# Shaping a nanobody against EutN

The target is the bacterial ethanolamine utilization protein EutN, and the binder is a nanobody (VHH), numbered sequentially along its chain rather than by an antibody scheme.

Target sequence: MILAKVLGPVVATAKHPSFIGRTIYVVQPVDSQKKPTGKSFLALDNVQARKEDLVLVLREGNGCRQILKDDLAPVNALITGIVDQVD

Starting design: QVQLVESGGGSVQAGGSLRLSCAASGSTSSIYGMGWFRQAPGKEREGVAALDTDDGDPYYADSVKGRFTVSLDNAKNTVYLQMNSLKPEDTALYYCAARDRDGNLYLIVEAYDYWGQGTQVTVSA

Computed backbone of the complex, before any changes:
Amino acid sequence: MILAKVLGPVVATAKHPSFIGRTIYVVQPVDSQKKPTGKSFLALDNVQARKEDLVLVLREGNGCRQILKDDLAPVNALITGIVDQVD
Amino acid sequence: QVQLVESGGGSVQAGGSLRLSCAASGSTSSIYGMGWFRQAPGKEREGVAALDTDDGDPYYADSVKGRFTVSLDNAKNTVYLQMNSLKPEDTALYYCAARDRDGNLYLIVEAYDYWGQGTQVTVSA
């Protein structure tokens, strides 16, 4: 899993059933000092995260499908936790 | 810089088949995934089929279920779309797309960084 900051939602026209009722966020990977560590990417929310939250993102597609309980989900980035504080 | 060049479009009658190709060139070692999108006149661009470059597990839109097959030749950095049992509603400009980011959503336009110019597919009744 990686640490990231939620930058905000996207308006997606995707019609895949696995995305219905879930928010797609742009997330910025960060280190423990909250410094950017890579290029921003899209992740599917599973924890009701909000803009500016610090989150844990799973970037392993089979793990994402297991958590979603959806073997057909076309996703390899899932927000799995909200982090309250890092040192 | 990645350049994408589509080919294989054309006109076909309903029930026919076409095979699209998309060759990637440039800084291709950074490509994590490739896919096909399409846009019919007056409609938004929609995802058709996609896969990652290293594991090859494909994802398909429901509308092409069992009729289209995406595949990848990593040695040539070329993605293919085999389209069978074509219907008039498959008529669209088909775009190849590539992403240089890990951790993405396969059938979402916003997930892709590089786009081809498109190749027209026309299916007559």

The starting design sits on EutN mainly through its CDR3 loop. Binder Leu105 rests against the target's hydrophobic Phe19, Ile24, Leu42 and Val75, while binder Asn104 and Tyr106 form backbone hydrogen bonds with target Asn76 and Pro74, respectively. Binder Asp100 makes a salt bridge with target Lys39, and Tyr59 of CDR2 lies against target Arg65, Ala73 and Pro74.

All structures and binding effects here, however plausible, are computed and not measured. Each candidate is made from, and compared with, the best design so far, called the reference. Edits always refer to the binder.

## Along the CDR3 loop

What happens when G103F and I108N are made together? The pair is expected to reduce affinity. Binder Gly103 skims target Phe41, Leu42, Arg59, Asn76 and Ala77, and binder Ile108 lies against target Ala14 and Phe19. The candidate has no reliable pose. A ring may crowd the first site, or a polar amide may suit the second poorly, but the effects cannot be separated.

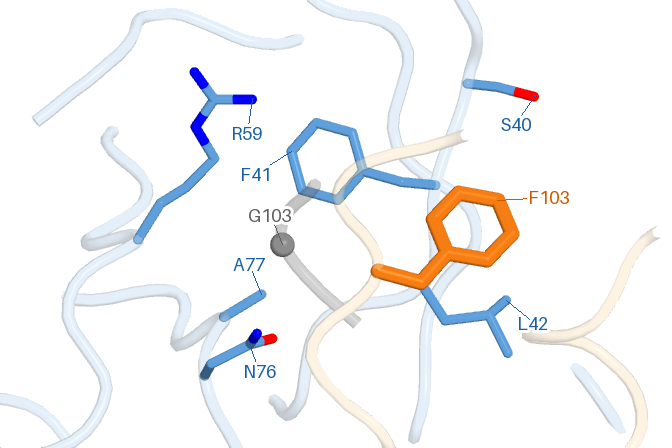
G103F is overlaid on the earlier pose near target Phe41, Arg59 and Asn76, with the old side chain gray, the new one orange and target residues blue. These views use one predicted model apiece and draw its polar contacts as dashes; the text counts only contacts that most of the models share.

How does D113L fare? It is predicted to diminish binding. Binder Asp113 has no consistent contact with the target, and the leucine candidate cannot be placed with confidence, so contacts leave this loss unexplained.

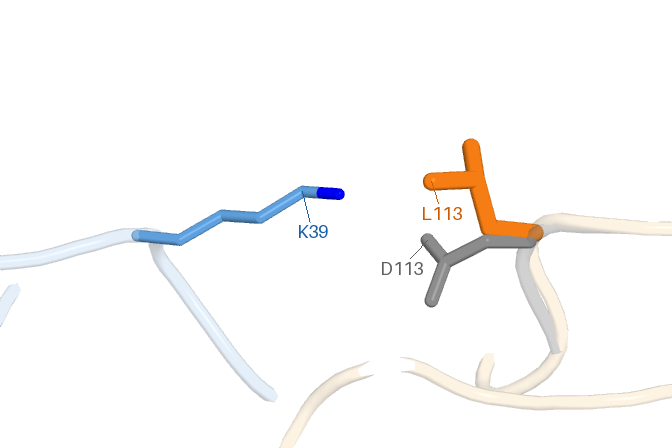
D113L is overlaid on the earlier pose, with target Lys39.

What does I108V do? This edit is predicted to be tolerated, with little change either way. Valine is a carbon shorter but keeps the hydrophobic character that plausibly suits target Ala14 and Phe19. Its own contacts are uncertain for lack of a dependable pose, and the reference keeps isoleucine.

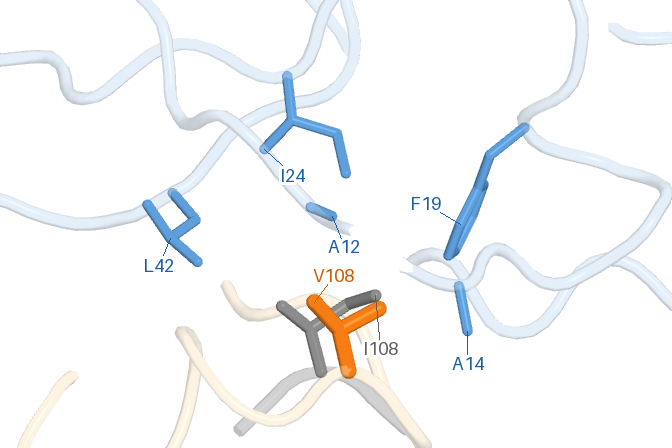
I108V is shown with target Ala12, Ala14, Phe19, Ile24 and Leu42.

And G103S? Serine is predicted to be damaging, and no trustworthy pose emerges. Since even this small side chain is disfavored, the spot near target Phe41 and Asn76 may be tight, or the loop may need a backbone shape that comes easily only to glycine.

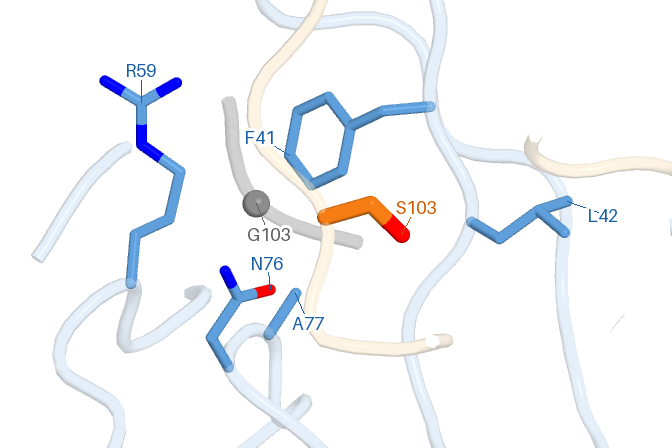
G103S is overlaid on the earlier pose among target Phe41, Leu42, Arg59, Asn76 and Ala77.

What follows from N104G? The edit is expected to enhance affinity. Binder Asn104 hydrogen-bonds only to target Asn76, whereas glycine pairs with the backbones of both Asn76 and Ala77. Removing the side chain probably lets the loop settle closer to the target's main chain. This candidate becomes the reference.

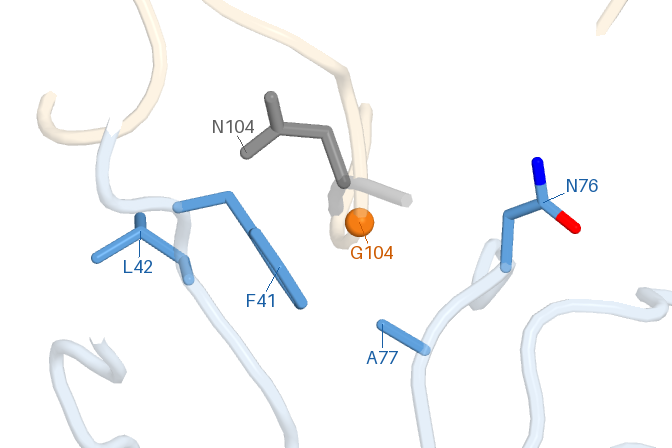
N104G is shown with target Phe41, Leu42, Asn76 and Ala77.

How does the interface respond to L107K? Lysine is predicted to diminish binding sharply. Binder Leu107 leans on the nonpolar ring of target Pro74, and the lysine candidate has no clear pose. A charged group is likely a poor substitute at this hydrophobic contact.

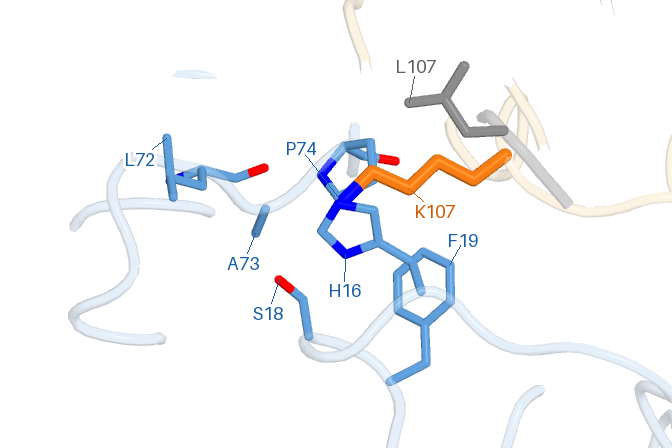
L107K is overlaid on the earlier pose near target His16, Phe19 and Pro74.

## Around the target's Pro74 and Asn76

What comes of combining Y59F with I108T? Together they are expected to reduce affinity. In this reference, binder Tyr59 touches only target Pro74, while phenylalanine also reaches Arg65, Leu72 and Ala73. However, binder Ile108's contact with target Phe19 gives way to a threonine that only grazes Ala12, Phe19 and Leu42, and binder Glu110 loses touch with target Ala12. Those losses may outweigh the gain, though this candidate alone cannot assign the cost.

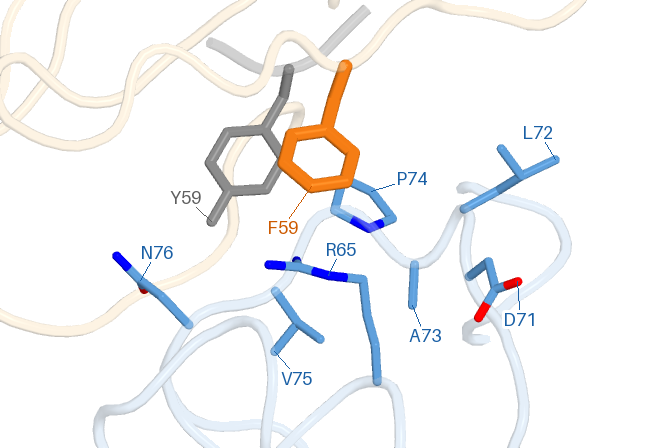
Y59F is shown with target Arg65, Leu72, Ala73 and Pro74.

What is the effect of Y106W? Tryptophan is predicted to be damaging. Like tyrosine, it bonds to the backbone of target Pro74 and lies against Pro74 and Asn76, and it adds a hydrogen bond to Asn76. Yet binder Leu105 loses contact with target Val75, suggesting that the larger ring unsettles its neighbor.

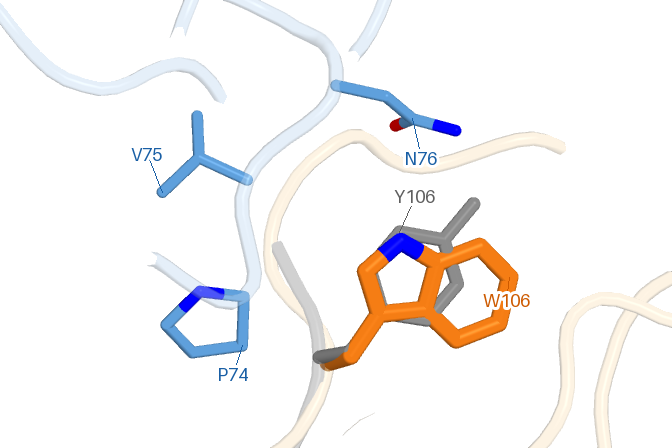
Y106W is shown with target Pro74, Val75 and Asn76.

What about Y106L at the same position? Leucine is predicted to boost binding. It keeps the backbone bond and the packing against target Pro74 and Asn76. Meanwhile, binder Tyr59 gains contact with target Leu72 and Ala73, and binder Asp102 gains a backbone hydrogen bond to target Arg59. A smaller side chain seems to let the surrounding residues seat better, and Y106L joins the reference.

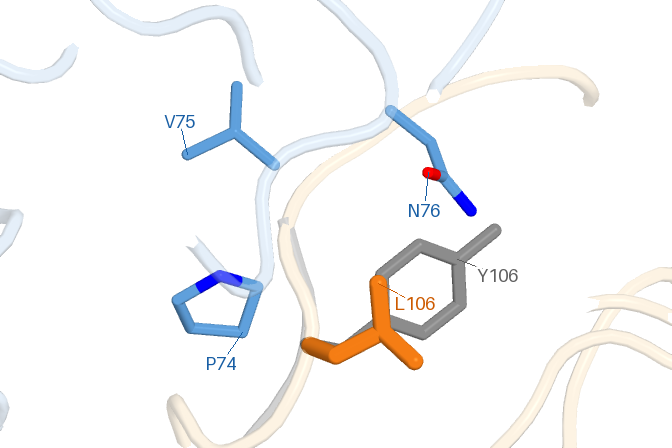
Y106L is shown with target Pro74, Val75 and Asn76.

What does D52H do in CDR2? It is expected to reduce affinity greatly. Binder Asp52 hydrogen-bonds to target Asn76 in the reference, and the histidine candidate has no convincing pose. A bulkier ring may be unable to reproduce the short carboxylate's bonding geometry.

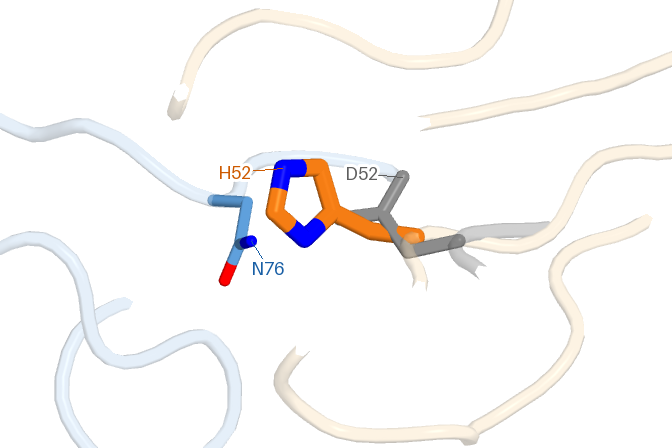
D52H is shown with target Asn76.

How do D100W and L107M fare as a pair? They are predicted to be highly damaging. Tryptophan cannot make binder Asp100's salt bridge to target Lys39, and methionine puts a more flexible chain where binder Leu107 meets target Pro74. The pose is unresolved, and either edit or both could be responsible.

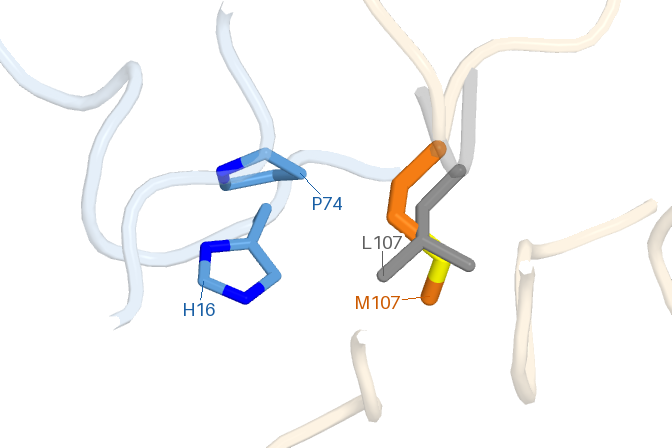
L107M is shown with target His16 and Pro74.

What happens with D52Y? Tyrosine is predicted to diminish binding severely, again without a reliable pose. Both rings tried here can form hydrogen bonds in principle, so binder Asp52's compact size or negative charge probably matters beside target Asn76.

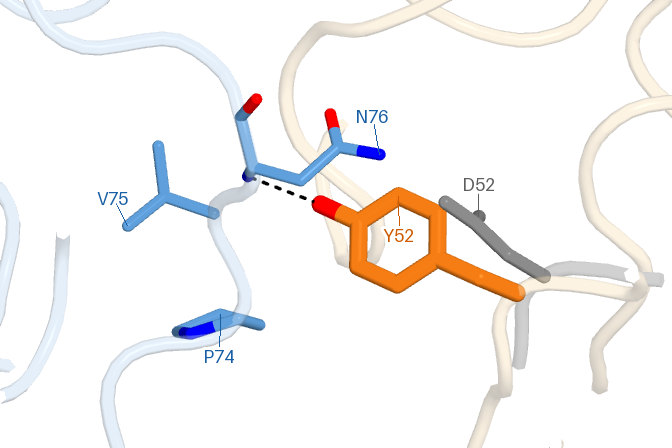
D52Y is shown with target Pro74, Val75 and Asn76.

What does Y59F do by itself? It is predicted to be advantageous and is carried into the reference. Binder Tyr59 now hydrogen-bonds to target Arg65 and rests against Arg65, Leu72, Ala73 and Pro74. Phenylalanine gives up the bond but keeps the packing, so this largely nonpolar patch appears to value the ring over the hydroxyl. The result also casts suspicion on I108T in the earlier pair, although the reference has since changed.

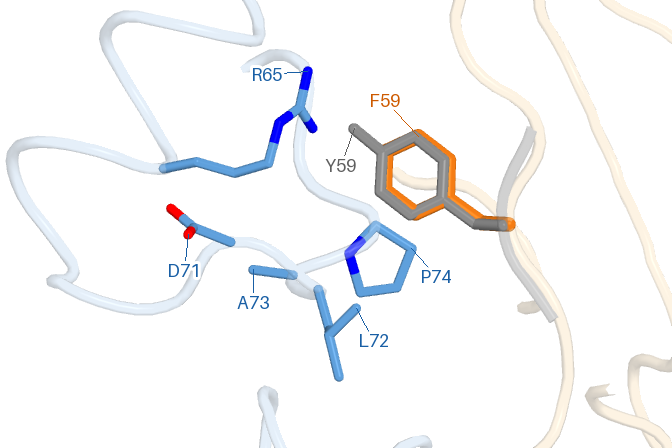
Y59F is shown with target Arg65, Asp71, Leu72, Ala73 and Pro74.

## Backbone pairing and the flanking patches

What follows from G104R? Arginine is expected to reduce affinity steeply. Binder Gly104 pairs with the backbone of target Asn76 and Ala77, while the new candidate has no dependable pose. With asparagine also less favored than glycine, there seems to be little room for a side chain, and nearby target Arg59 may repel a positive charge.

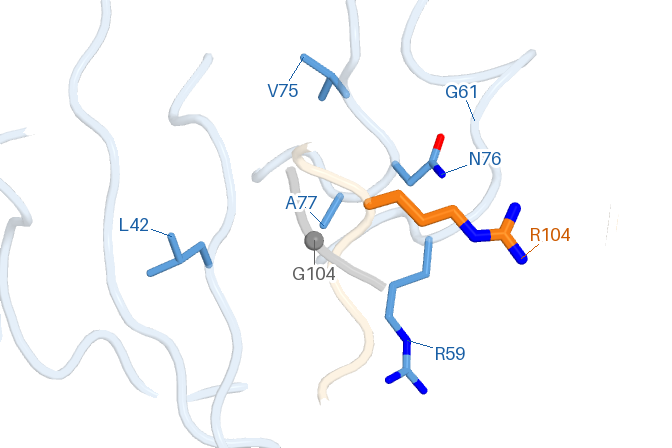
G104R is overlaid on the earlier pose near target Arg59, Asn76 and Ala77.

How do D55P and I108V behave together? The combination is predicted to boost binding, and both edits enter the reference. Binder Asp55 has no lasting target contact, and proline merely brushes target Arg65. Valine keeps isoleucine's contact with target Phe19 but not with Ala12. Elsewhere, binder Arg101 gains a hydrogen bond to target Ser40, and binder Ala111 meets target Leu42. Proline might stiffen CDR2 and valine might let CDR3 shift, but neither is isolated on this reference.

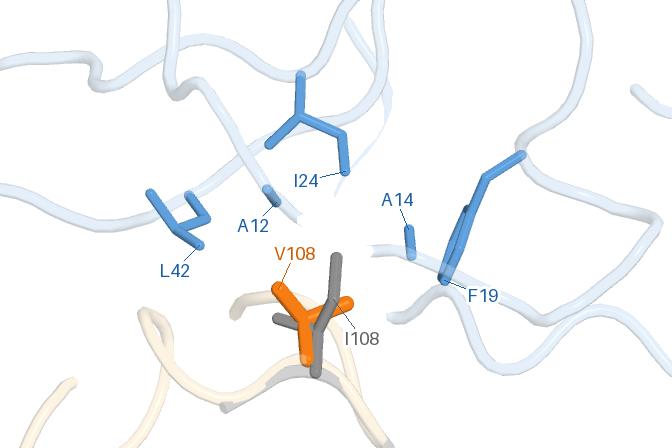
I108V is shown with target Ala12, Ala14, Phe19, Ile24 and Leu42.

What is the effect of F59I? It is predicted to be strongly damaging. Binder Phe59 spans target Arg65, Leu72, Ala73 and Pro74, whereas isoleucine reaches only Pro74, and binder Leu105 also loses contact with target Ala43. Hydrophobicity alone seems insufficient without the reach of a flat ring.

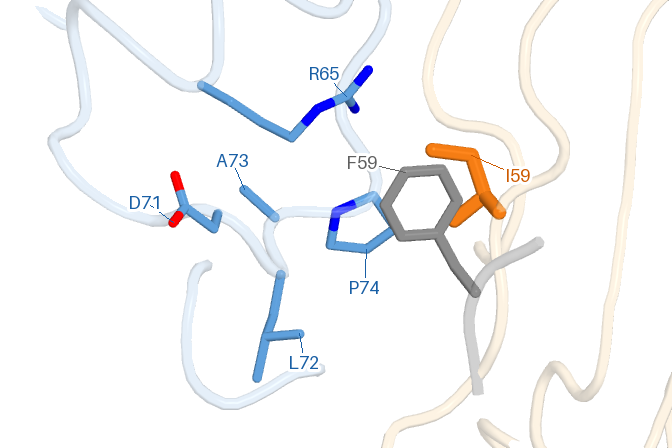
F59I is shown with target Arg65, Leu72, Ala73 and Pro74.

## The assembled interface

The best design carries D55P, Y59F, N104G, Y106L and I108V. It is expected to bind far better than the starting design, and its interface is modelled with confidence.

Final sequence: QVQLVESGGGSVQAGGSLRLSCAASGSTSSIYGMGWFRQAPGKEREGVAALDTDPGDPFYADSVKGRFTVSLDNAKNTVYLQMNSLKPEDTALYYCAARDRDGGLLLVVEAYDYWGQGTQVTVSA

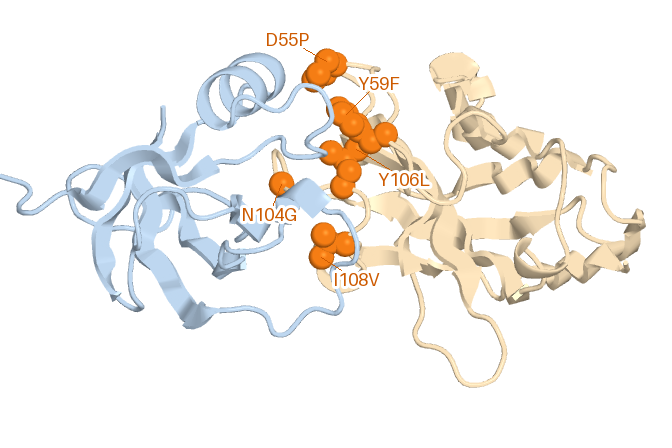
The final complex is shown with the target pale blue, the binder pale orange and side chains that differ from the start as orange spheres.

## What EutN wants from a binder

The predictions favor a CDR3 that lies close along the target's backbone at Pro74, Asn76 and Ala77, with glycine at binder positions 103 and 104 and leucine rather than an aromatic ring at 106. Binder Leu105, never varied here, covers target Phe19, Ile24, Leu42, Ala43 and Val75. Beside it, the modelled interface suits leucine at binder position 107, against target Pro74, and valine or isoleucine at 108, against target Phe19.

In CDR2, the predictions favor phenylalanine at 59, across target Arg65 and Leu72 to Pro74, and aspartate at 52, bonded to target Asn76. Polar contacts complete the model: binder Asp100 and Asp102 form salt bridges with target Lys39 and Arg59, respectively, and binder Arg101 bonds to target Ser40.

On the binder, the predictions argue against side chains at 103 or 104, rings at 52, tryptophan at 106, lysine at 107, isoleucine at 59 and leucine at 113. Polar residues at 108 and replacement of Asp100 also look risky, though these were tried only alongside other edits.